Engineer: The target is a DUF5640 domain-containing protein from Methanimicrococcus: MFSGCLGNSITGTWKSDDSSATITINKDGTYVASMGVVELKGDWVEDGDNYAFYFQGAKIGSAAFEDKKLRVTLGSGLLNISGTFTKQ

The starting binder is a nanobody: DVQLVESGGGLVQPGGSLRLSCAYSGSTSSILTVDWYRQAPGKERELVAGIPVGDDDDADSTNYADSVKGRFTISRDSAKNTVYLQMNSLKPEDTAVYYCNALRIRRGLFEGYWGQGTQVTVSS

Co-folded model of the target and the binder:
């Protein structure tokens, strides 16, 4: 049974506007970022008006709402899935 | 598995320079990236710079934290299995333990391996 939520809830599945990347953000504080068959798993928390992403205890990214979209910075090097994401 | 050893830390005055080295060994053929992180006193560990080191490398795919852009340069020497962090124009806020981290993919998931860290202290 799902409770309805209004406004800008970060939980859900977000798809990159510019690539095949997706980020699934769960209520239990975990996330899964995917680019094809490769996944990055970690934890997320609220950080003021923004959101922080962690991998193995280190901050690796952040996100902020821009209207109904999510501006994400996540990863480094070949792992980078930064950009604008739309909720699916 | 993968072992990483950082070196090159030390005490330096503001405006000075240091070059850190991260030597990696073990099962190195599966490593995709080597990243530098740092942890300042009372702060969380944060990404500083990253570079791809795998077989399909694009050495131009480096990434930097905004706070170090223009001052720090990450580079690699694949023949020596070593990644470097050249730190110029150092500031007191760069004081931290610097760690390297190697990432590889196993069963579709990223796995990370950490070095022991090397202390950088910027103080007059």
């Amino acid at each position: 049974m799902f409770s309805g939520c209004l406004g800008n809830s970060i939980t859900g599945t977000w798809k990159s506007d510019d690539s095949s990347a997706t980020i699934t953000i769960n209520k239990d504080g975990t996330y899964v970022a995917s680019m094809g068959v490769v996944e990055l798993k970690g934890d997320w928390v609220e950080d003021g008006d923004n959101y922080a992403f962690y991998f193995q205890g280190a901050k690796i990214g952040s996100a902020a709402f821009e209207d109904k979209k999510l501006r994400v910075t996540l990863g480094s090097g070949l792992l980078n899935i930064s950009g604008t994401f739309t909720k699916q | 598995d993968v072992q990483l050893v950082e070196s090159g830390g030390g005490l330096v005055q503001p405006g000075g320079s240091l070059r850190l080295s991260c030597a990696y060994s073990g099962s190195t053929s599966s490593i995709l990236t080597v990243d530098w992180y740092r942890q300042a006193p009372g702060k969380e560990r944060e990404l500083v710079a990253g570079i791809p080191v795998g077989d399909d490398d694009d050495a131009d795919s480096t990434n930097y934290a905004d706070s170090v852009k223009g001052r720090f340069t990450i580079s690699r020497d694949s023949a020596k299995n070593t990644v470097y962090l050249q730190m110029n124009s150092l500031k007191p806020e760069d004081t931290a333990v610097y760690y390297c981290n190697a990432l590889r993919i196993r069963r579709g998931l990223f796995e990370g391996y950490w070095g022991q860290g090397t202390q950088v202290t910027v103080s007059s």

Which site are we looking at?

Analyst: It spans the target's strand residues Val38 to Lys41, Tyr54, Phe55 and Ala58 to Ile60, plus loop residues Val37, Gln56 and Gly75 to Asn80. Numbering is sequential along each chain, not an antibody scheme. All structures and binding changes here are computed, not measured, and come from a model's assessment of each mutant's interface. We compare each mutant with the parent, the best design so far.

Engineer: What does Gly108→Phe do in the binder's CDR3?

Analyst: Predicted affinity is essentially unchanged. The starting design has no reliable binding pose, and adding an aromatic ring here does not give it one.

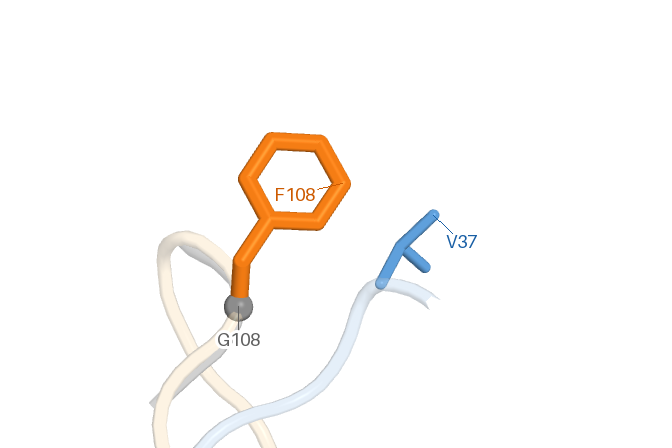
Gly108→Phe near target Val37, with the old side chain in gray, the new one in orange and target residues in blue. Each close-up shows one of several predicted models, with close polar atoms joined by dashes; only those that persist from model to model count as bonds in the text.

Engineer: And its neighbor, Leu109→Asp?

Analyst: It performs about like the parent in silico. Placement stays uncertain with either the hydrophobic or the acidic side chain, so there are no contacts to interpret.

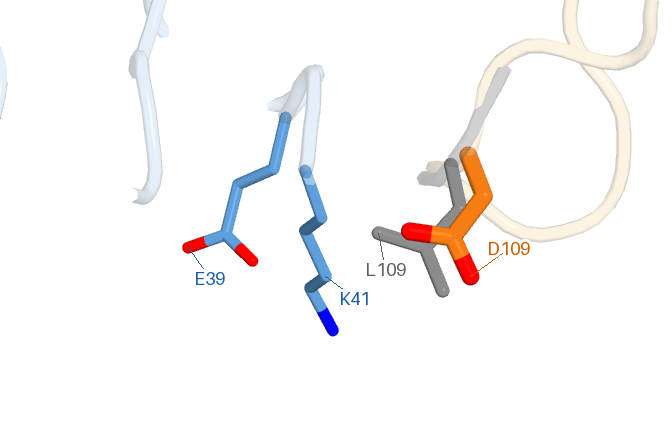
Leu109→Asp with target Glu39 and Lys41.

Engineer: What about Thr33→Ala in CDR1?

Analyst: Predicted affinity increases, and this mutant becomes the parent. The model now settles on a pose, with Ala33 against target Gly77 and Leu78. A lone methyl probably fits this loop more closely than threonine's branched, polar side chain.

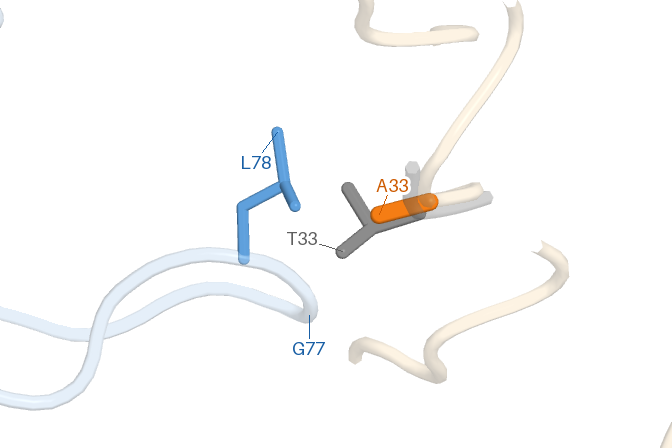
Thr33→Ala with target Gly77 and Leu78.

Engineer: How does Gly112→Gln in CDR3 fare?

Analyst: It is roughly level in silico, so glycine stays. The backbone hydrogen bond to target Gln56 gives way to a side-chain one. The binder gains contacts with target Gly75 and Asn80 but loses others with Val38, Glu39 and Ala58, which may cancel out.

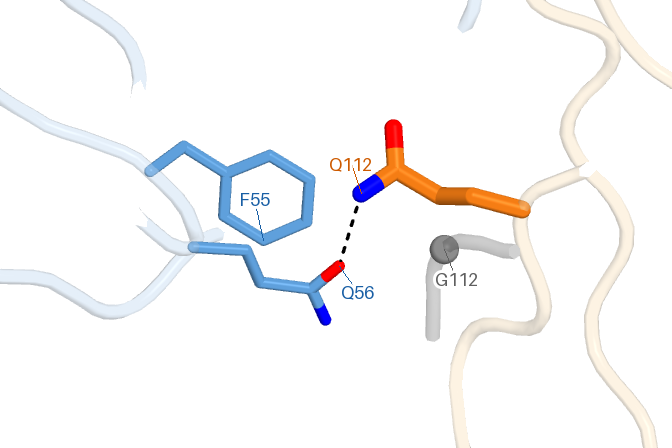
Gly112→Gln with target Phe55 and Gln56.

Engineer: What happens with Asp35→Lys in CDR1?

Analyst: Predicted affinity decreases sharply. Asp35 rests against target Ser76 and hydrogen-bonds to the backbone of Gly77, whereas the lysine mutant has no dependable pose. A long, positive side chain seems unable to replace that short hydrogen-bond acceptor.

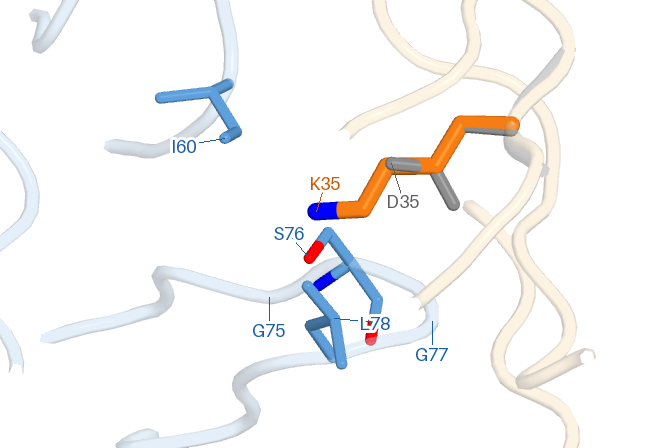
Asp35→Lys, overlaid on the parent's pose, with target Ile60 and Gly75 to Leu78.

Engineer: And Leu32→Lys, also in CDR1?

Analyst: This mutant outperforms the parent in silico and replaces it. Both residues lie against target Leu78, so the contacts do not explain the gain. Lysine's hydrocarbon stem may preserve the packing while its charged tip faces water.

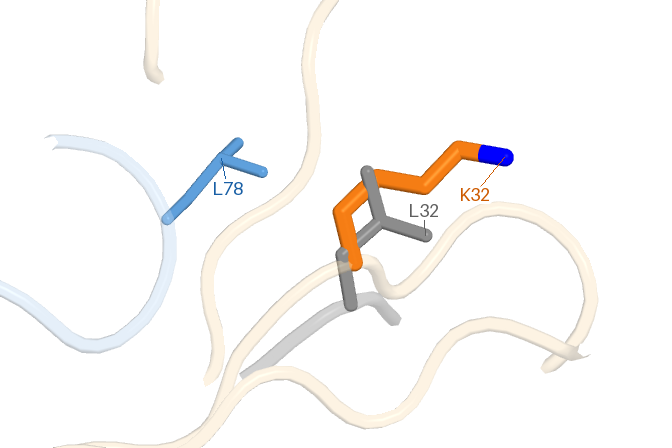
Leu32→Lys with target Leu78.

Engineer: What does Leu109→Thr give in CDR3?

Analyst: Predicted affinity hardly moves, and we keep leucine. Leu109 packs against target Glu39 and Lys41, while threonine hydrogen-bonds to the Glu39 backbone instead. The exchange looks about even.

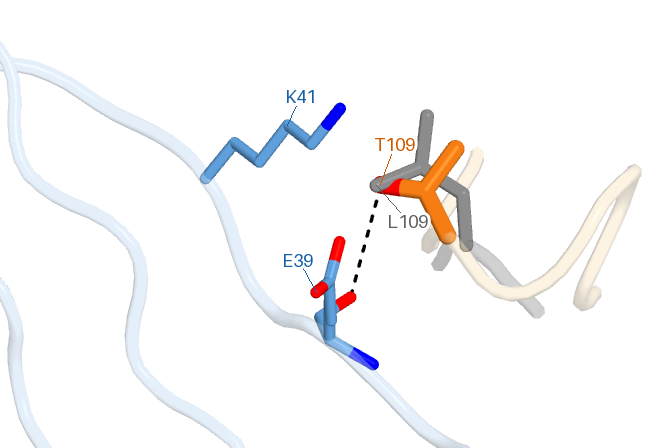
Leu109→Thr with target Glu39 and Lys41.

Engineer: How about Ala33→Ser?

Analyst: It underperforms in silico. Alanine's packing against target Gly77 and Leu78 dwindles to a graze of Ser76 and Leu78. Binder Asp35 gains a hydrogen bond to target Ser76, but binder Asn63 loses its bond to that residue's backbone. Even a small polar group seems to unsettle this spot.

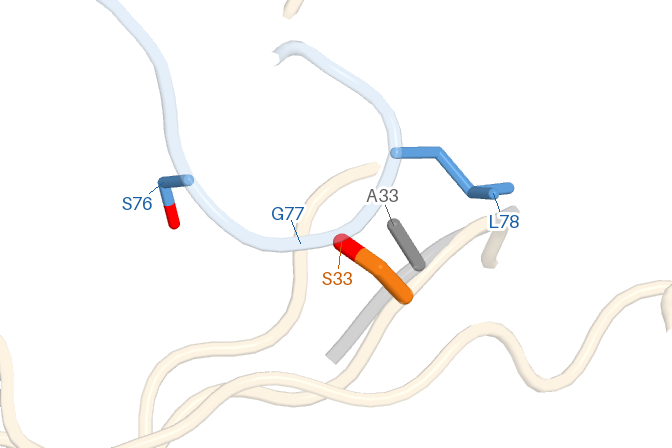
Ala33→Ser with target Ser76, Gly77 and Leu78.

Engineer: What if CDR3 carries Leu103→Ala?

Analyst: Predicted affinity decreases. Leucine packs against target Phe55, and alanine makes no consistent contact. Binder Phe110 also loses target Val38 and Leu79, suggesting that leucine's bulk supports the surrounding hydrophobic cluster.

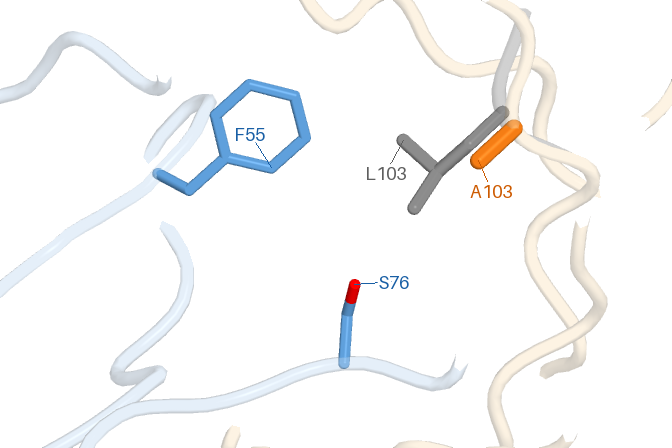
Leu103→Ala with target Phe55 and Ser76.

Engineer: And Asp35→Ser?

Analyst: The mutant underperforms by a wide margin in silico. Serine only brushes target Ser76 and lacks aspartate's bond to the Gly77 backbone. Binder Lys32, Leu47 and Asn63 lose contacts too. Serine is probably too short to hold the target loop.

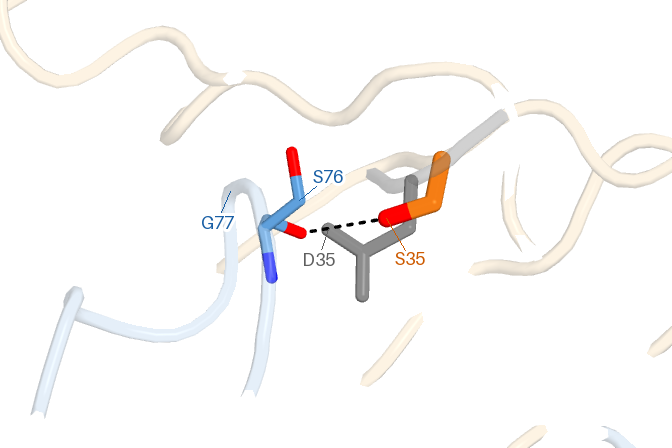
Asp35→Ser with target Ser76 and Gly77.

Engineer: What comes of Ala33→Asn?

Analyst: There is a large decrease in predicted affinity. Asparagine replaces alanine's packing with a hydrogen bond to the target's Leu78 backbone, but binder Asp35 and Asn63 lose their bonds to the same loop's backbone. Together with threonine and serine, this suggests position 33 needs to be both small and nonpolar.

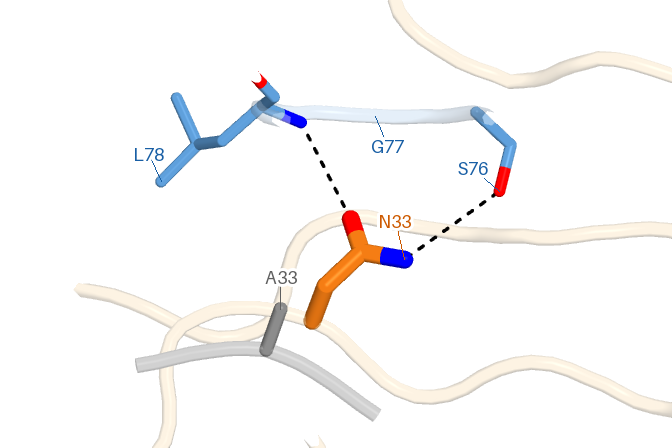
Ala33→Asn with target Ser76, Gly77 and Leu78.

Engineer: How does Asp35→Asn compare?

Analyst: Predicted affinity decreases, though less than with serine or lysine. Asparagine hydrogen-bonds to target Ser76 but misses the Gly77 backbone, and binder Ala33 slips off Gly77. Similar size apparently helps without replacing the carboxylate, whose oxygens both accept hydrogen bonds.

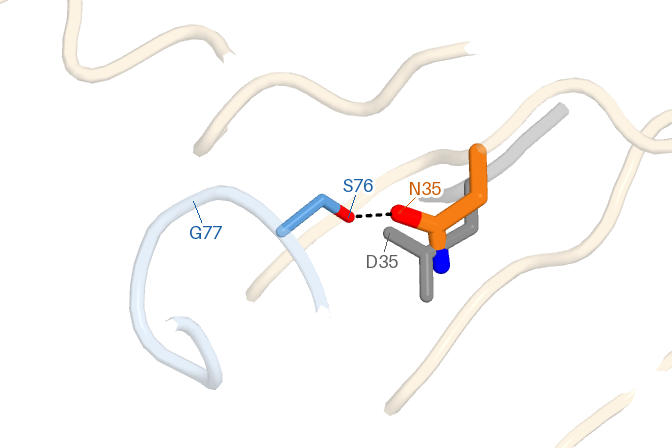
Asp35→Asn with target Ser76 and Gly77.

Engineer: What about Leu109→Arg?

Analyst: It underperforms the parent in silico. Where leucine packs against target Glu39 and Lys41, arginine brings a positive charge close to Lys41. Repulsion is a plausible cause, since neutral threonine is tolerated. Binder Asn63 also loses its bond to the target's Ser76 backbone.

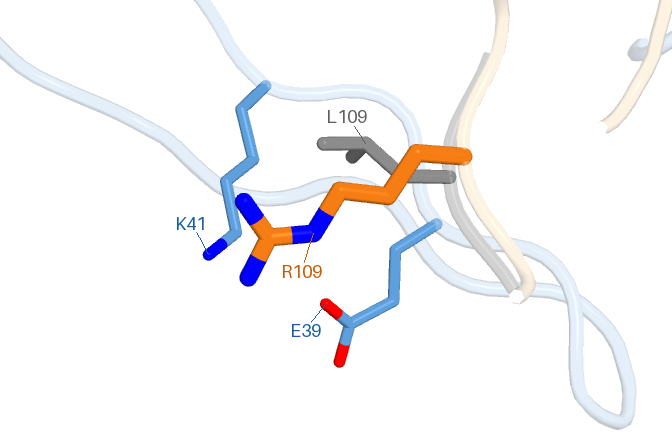
Leu109→Arg with target Glu39 and Lys41.

Engineer: And Asn101→Asp in CDR3?

Analyst: Predicted affinity decreases. Either residue hydrogen-bonds to target Gln56, but binder Trp114 loses its own bond to Gln56 in the mutant. The added charge may disturb that shared arrangement, and a new bond from binder Ser61 to the target's Gly77 backbone does not compensate.

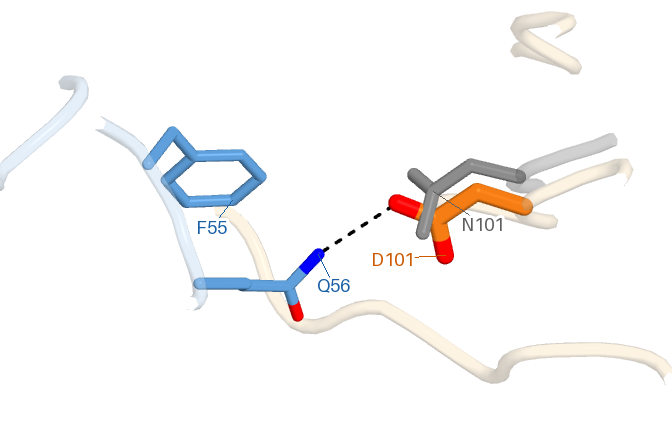
Asn101→Asp with target Phe55 and Gln56.

Engineer: In CDR2, what does Ile51→Asn do?

Analyst: This one underperforms in silico. Both residues only skim target Gly77, so direct contact explains little. Binder Glu44 loses target Lys59 and binder Phe110 loses target Phe55, hinting at an indirect effect, perhaps through the nanobody's internal packing.

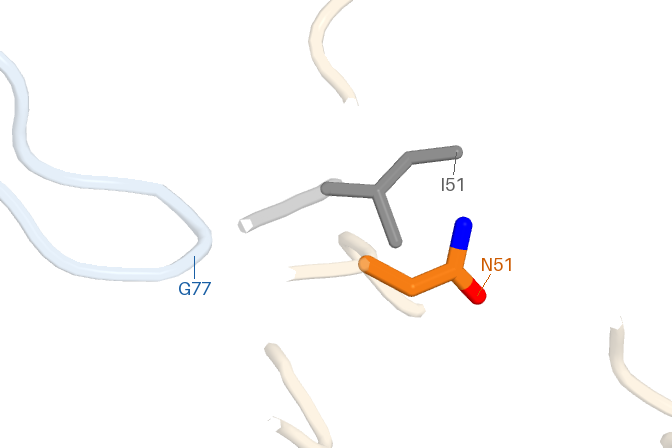
Ile51→Asn with target Gly77.

Engineer: And Gly50→Pro beside it?

Analyst: Predicted affinity decreases. Glycine lightly touches target Ser76 and Gly77, while proline packs against Ser76. Despite added packing elsewhere too, binder Asn63 loses its bond to the Ser76 backbone. The rigid ring may shift the loop or strain the binder's strand.

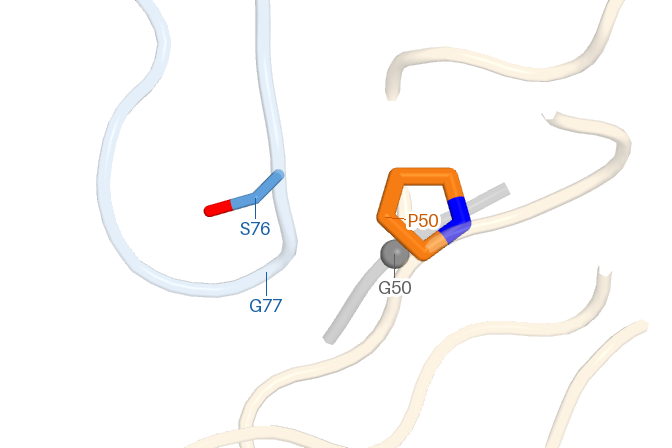
Gly50→Pro with target Ser76 and Gly77.

Engineer: How does Glu111→Asp in CDR3 turn out?

Analyst: Predicted affinity increases, making this the parent. Glutamate has no persistent target contact, and aspartate just reaches target Gln56. Elsewhere, binder Asp35 gains a hydrogen bond to target Ser76, while binder Asn63 and Leu103 gain packing with target Gly75 and Leu78, respectively. The shorter side chain may let the whole interface settle.

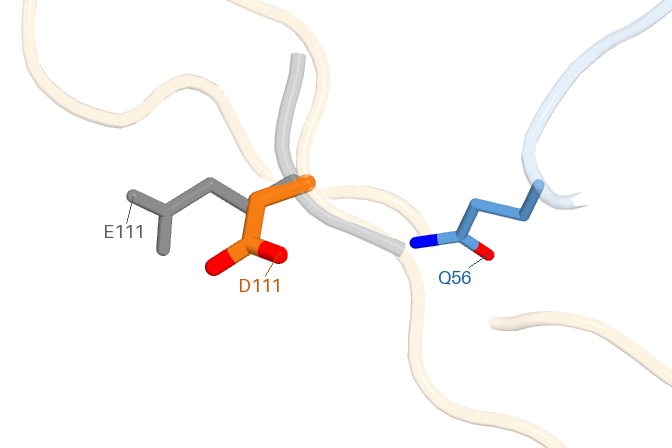
Glu111→Asp with target Gln56.

Engineer: What about Phe110→Ile next to it?

Analyst: It outperforms the parent in silico and is carried forward. Isoleucine keeps phenylalanine's contacts with target Val38, Glu39, Leu40, Phe55, Leu78 and Leu79, including the backbone hydrogen bond with Glu39. Binder Asp111 now hydrogen-bonds to target Gln56, though some packing on Ser76 and Gly77 is lost. Isoleucine's branching favors an extended backbone, which may suit pairing with the target strand.

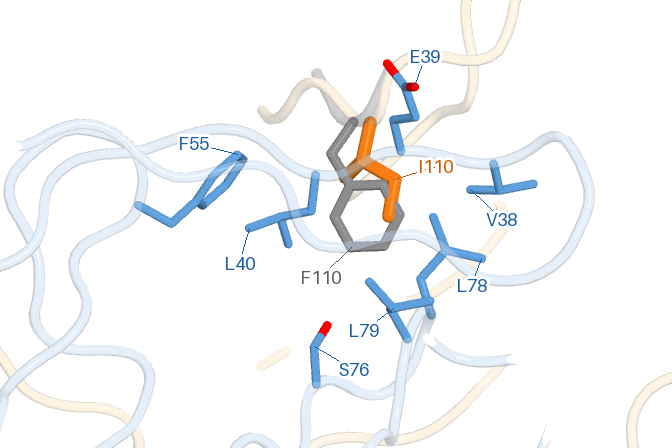
Phe110→Ile with target Val38, Glu39, Leu40, Phe55, Ser76, Leu78 and Leu79.

Engineer: And Asp35→Tyr?

Analyst: Predicted affinity decreases steeply. Aspartate hydrogen-bonds to both target Ser76 and the Gly77 backbone, while tyrosine leaves the model without a trustworthy pose. The ring is probably too bulky and cannot reproduce the carboxylate's bonds.

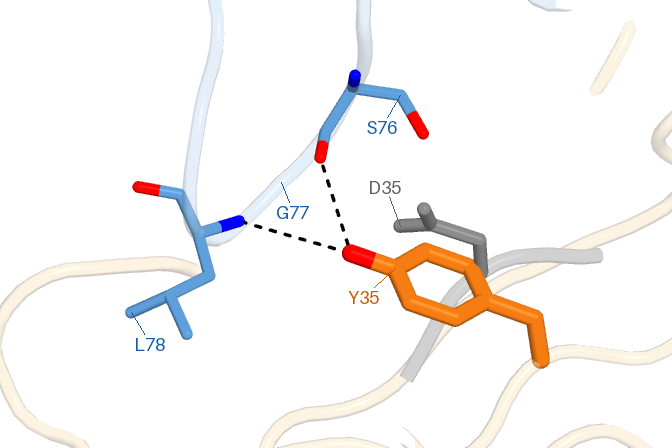
Asp35→Tyr with target Ser76, Gly77 and Leu78.

Engineer: Which design is best overall?

Analyst: The one carrying Leu32→Lys/Thr33→Ala/Phe110→Ile/Glu111→Asp. It far outperforms the start in silico, and its interface is confidently predicted. Its sequence is: DVQLVESGGGLVQPGGSLRLSCAYSGSTSSIKAVDWYRQAPGKERELVAGIPVGDDDDADSTNYADSVKGRFTISRDSAKNTVYLQMNSLKPEDTAVYYCNALRIRRGLIDGYWGQGTQVTVSS

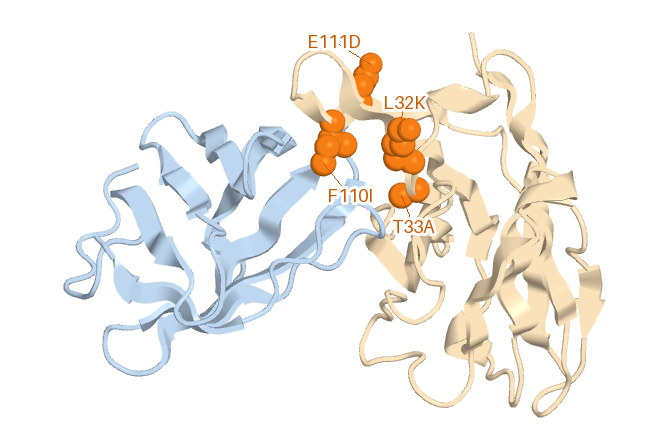
The final complex, with the target in pale blue, the binder in pale orange and side chains that differ from the start as orange spheres.

Engineer: So what does this target want from a binder?

Analyst: The predictions favor a close fit to the target's Gly75 to Leu78 loop. That means a small nonpolar residue at binder position 33 and aspartate at 35, with binder Asn63 bonding to the target's Ser76 backbone. Lysine is preferred to leucine at binder position 32.

In CDR3, they favor hydrophobic side chains at Leu103, Ile105 and Ile110, covering the target patch around Val38, Phe55 and Leu78. Binder Gly108 and Ile110 pair through their backbones with target Glu39, while binder Asp111, Gly112 and Trp114 hydrogen-bond to target Gln56. Framework residues Arg45 and Leu47 add backbone bonds to target Lys59, though no substitution tests them.

On the binder, the predictions argue against polar or larger residues at 33, replacing Asp35, shrinking Leu103, or putting a positive charge at 109 beside target Lys41. They also disfavor proline at 50, asparagine at 51 and aspartate at 101. A new contact tends not to pay when it costs the existing hydrogen bonds to the target loop's backbone.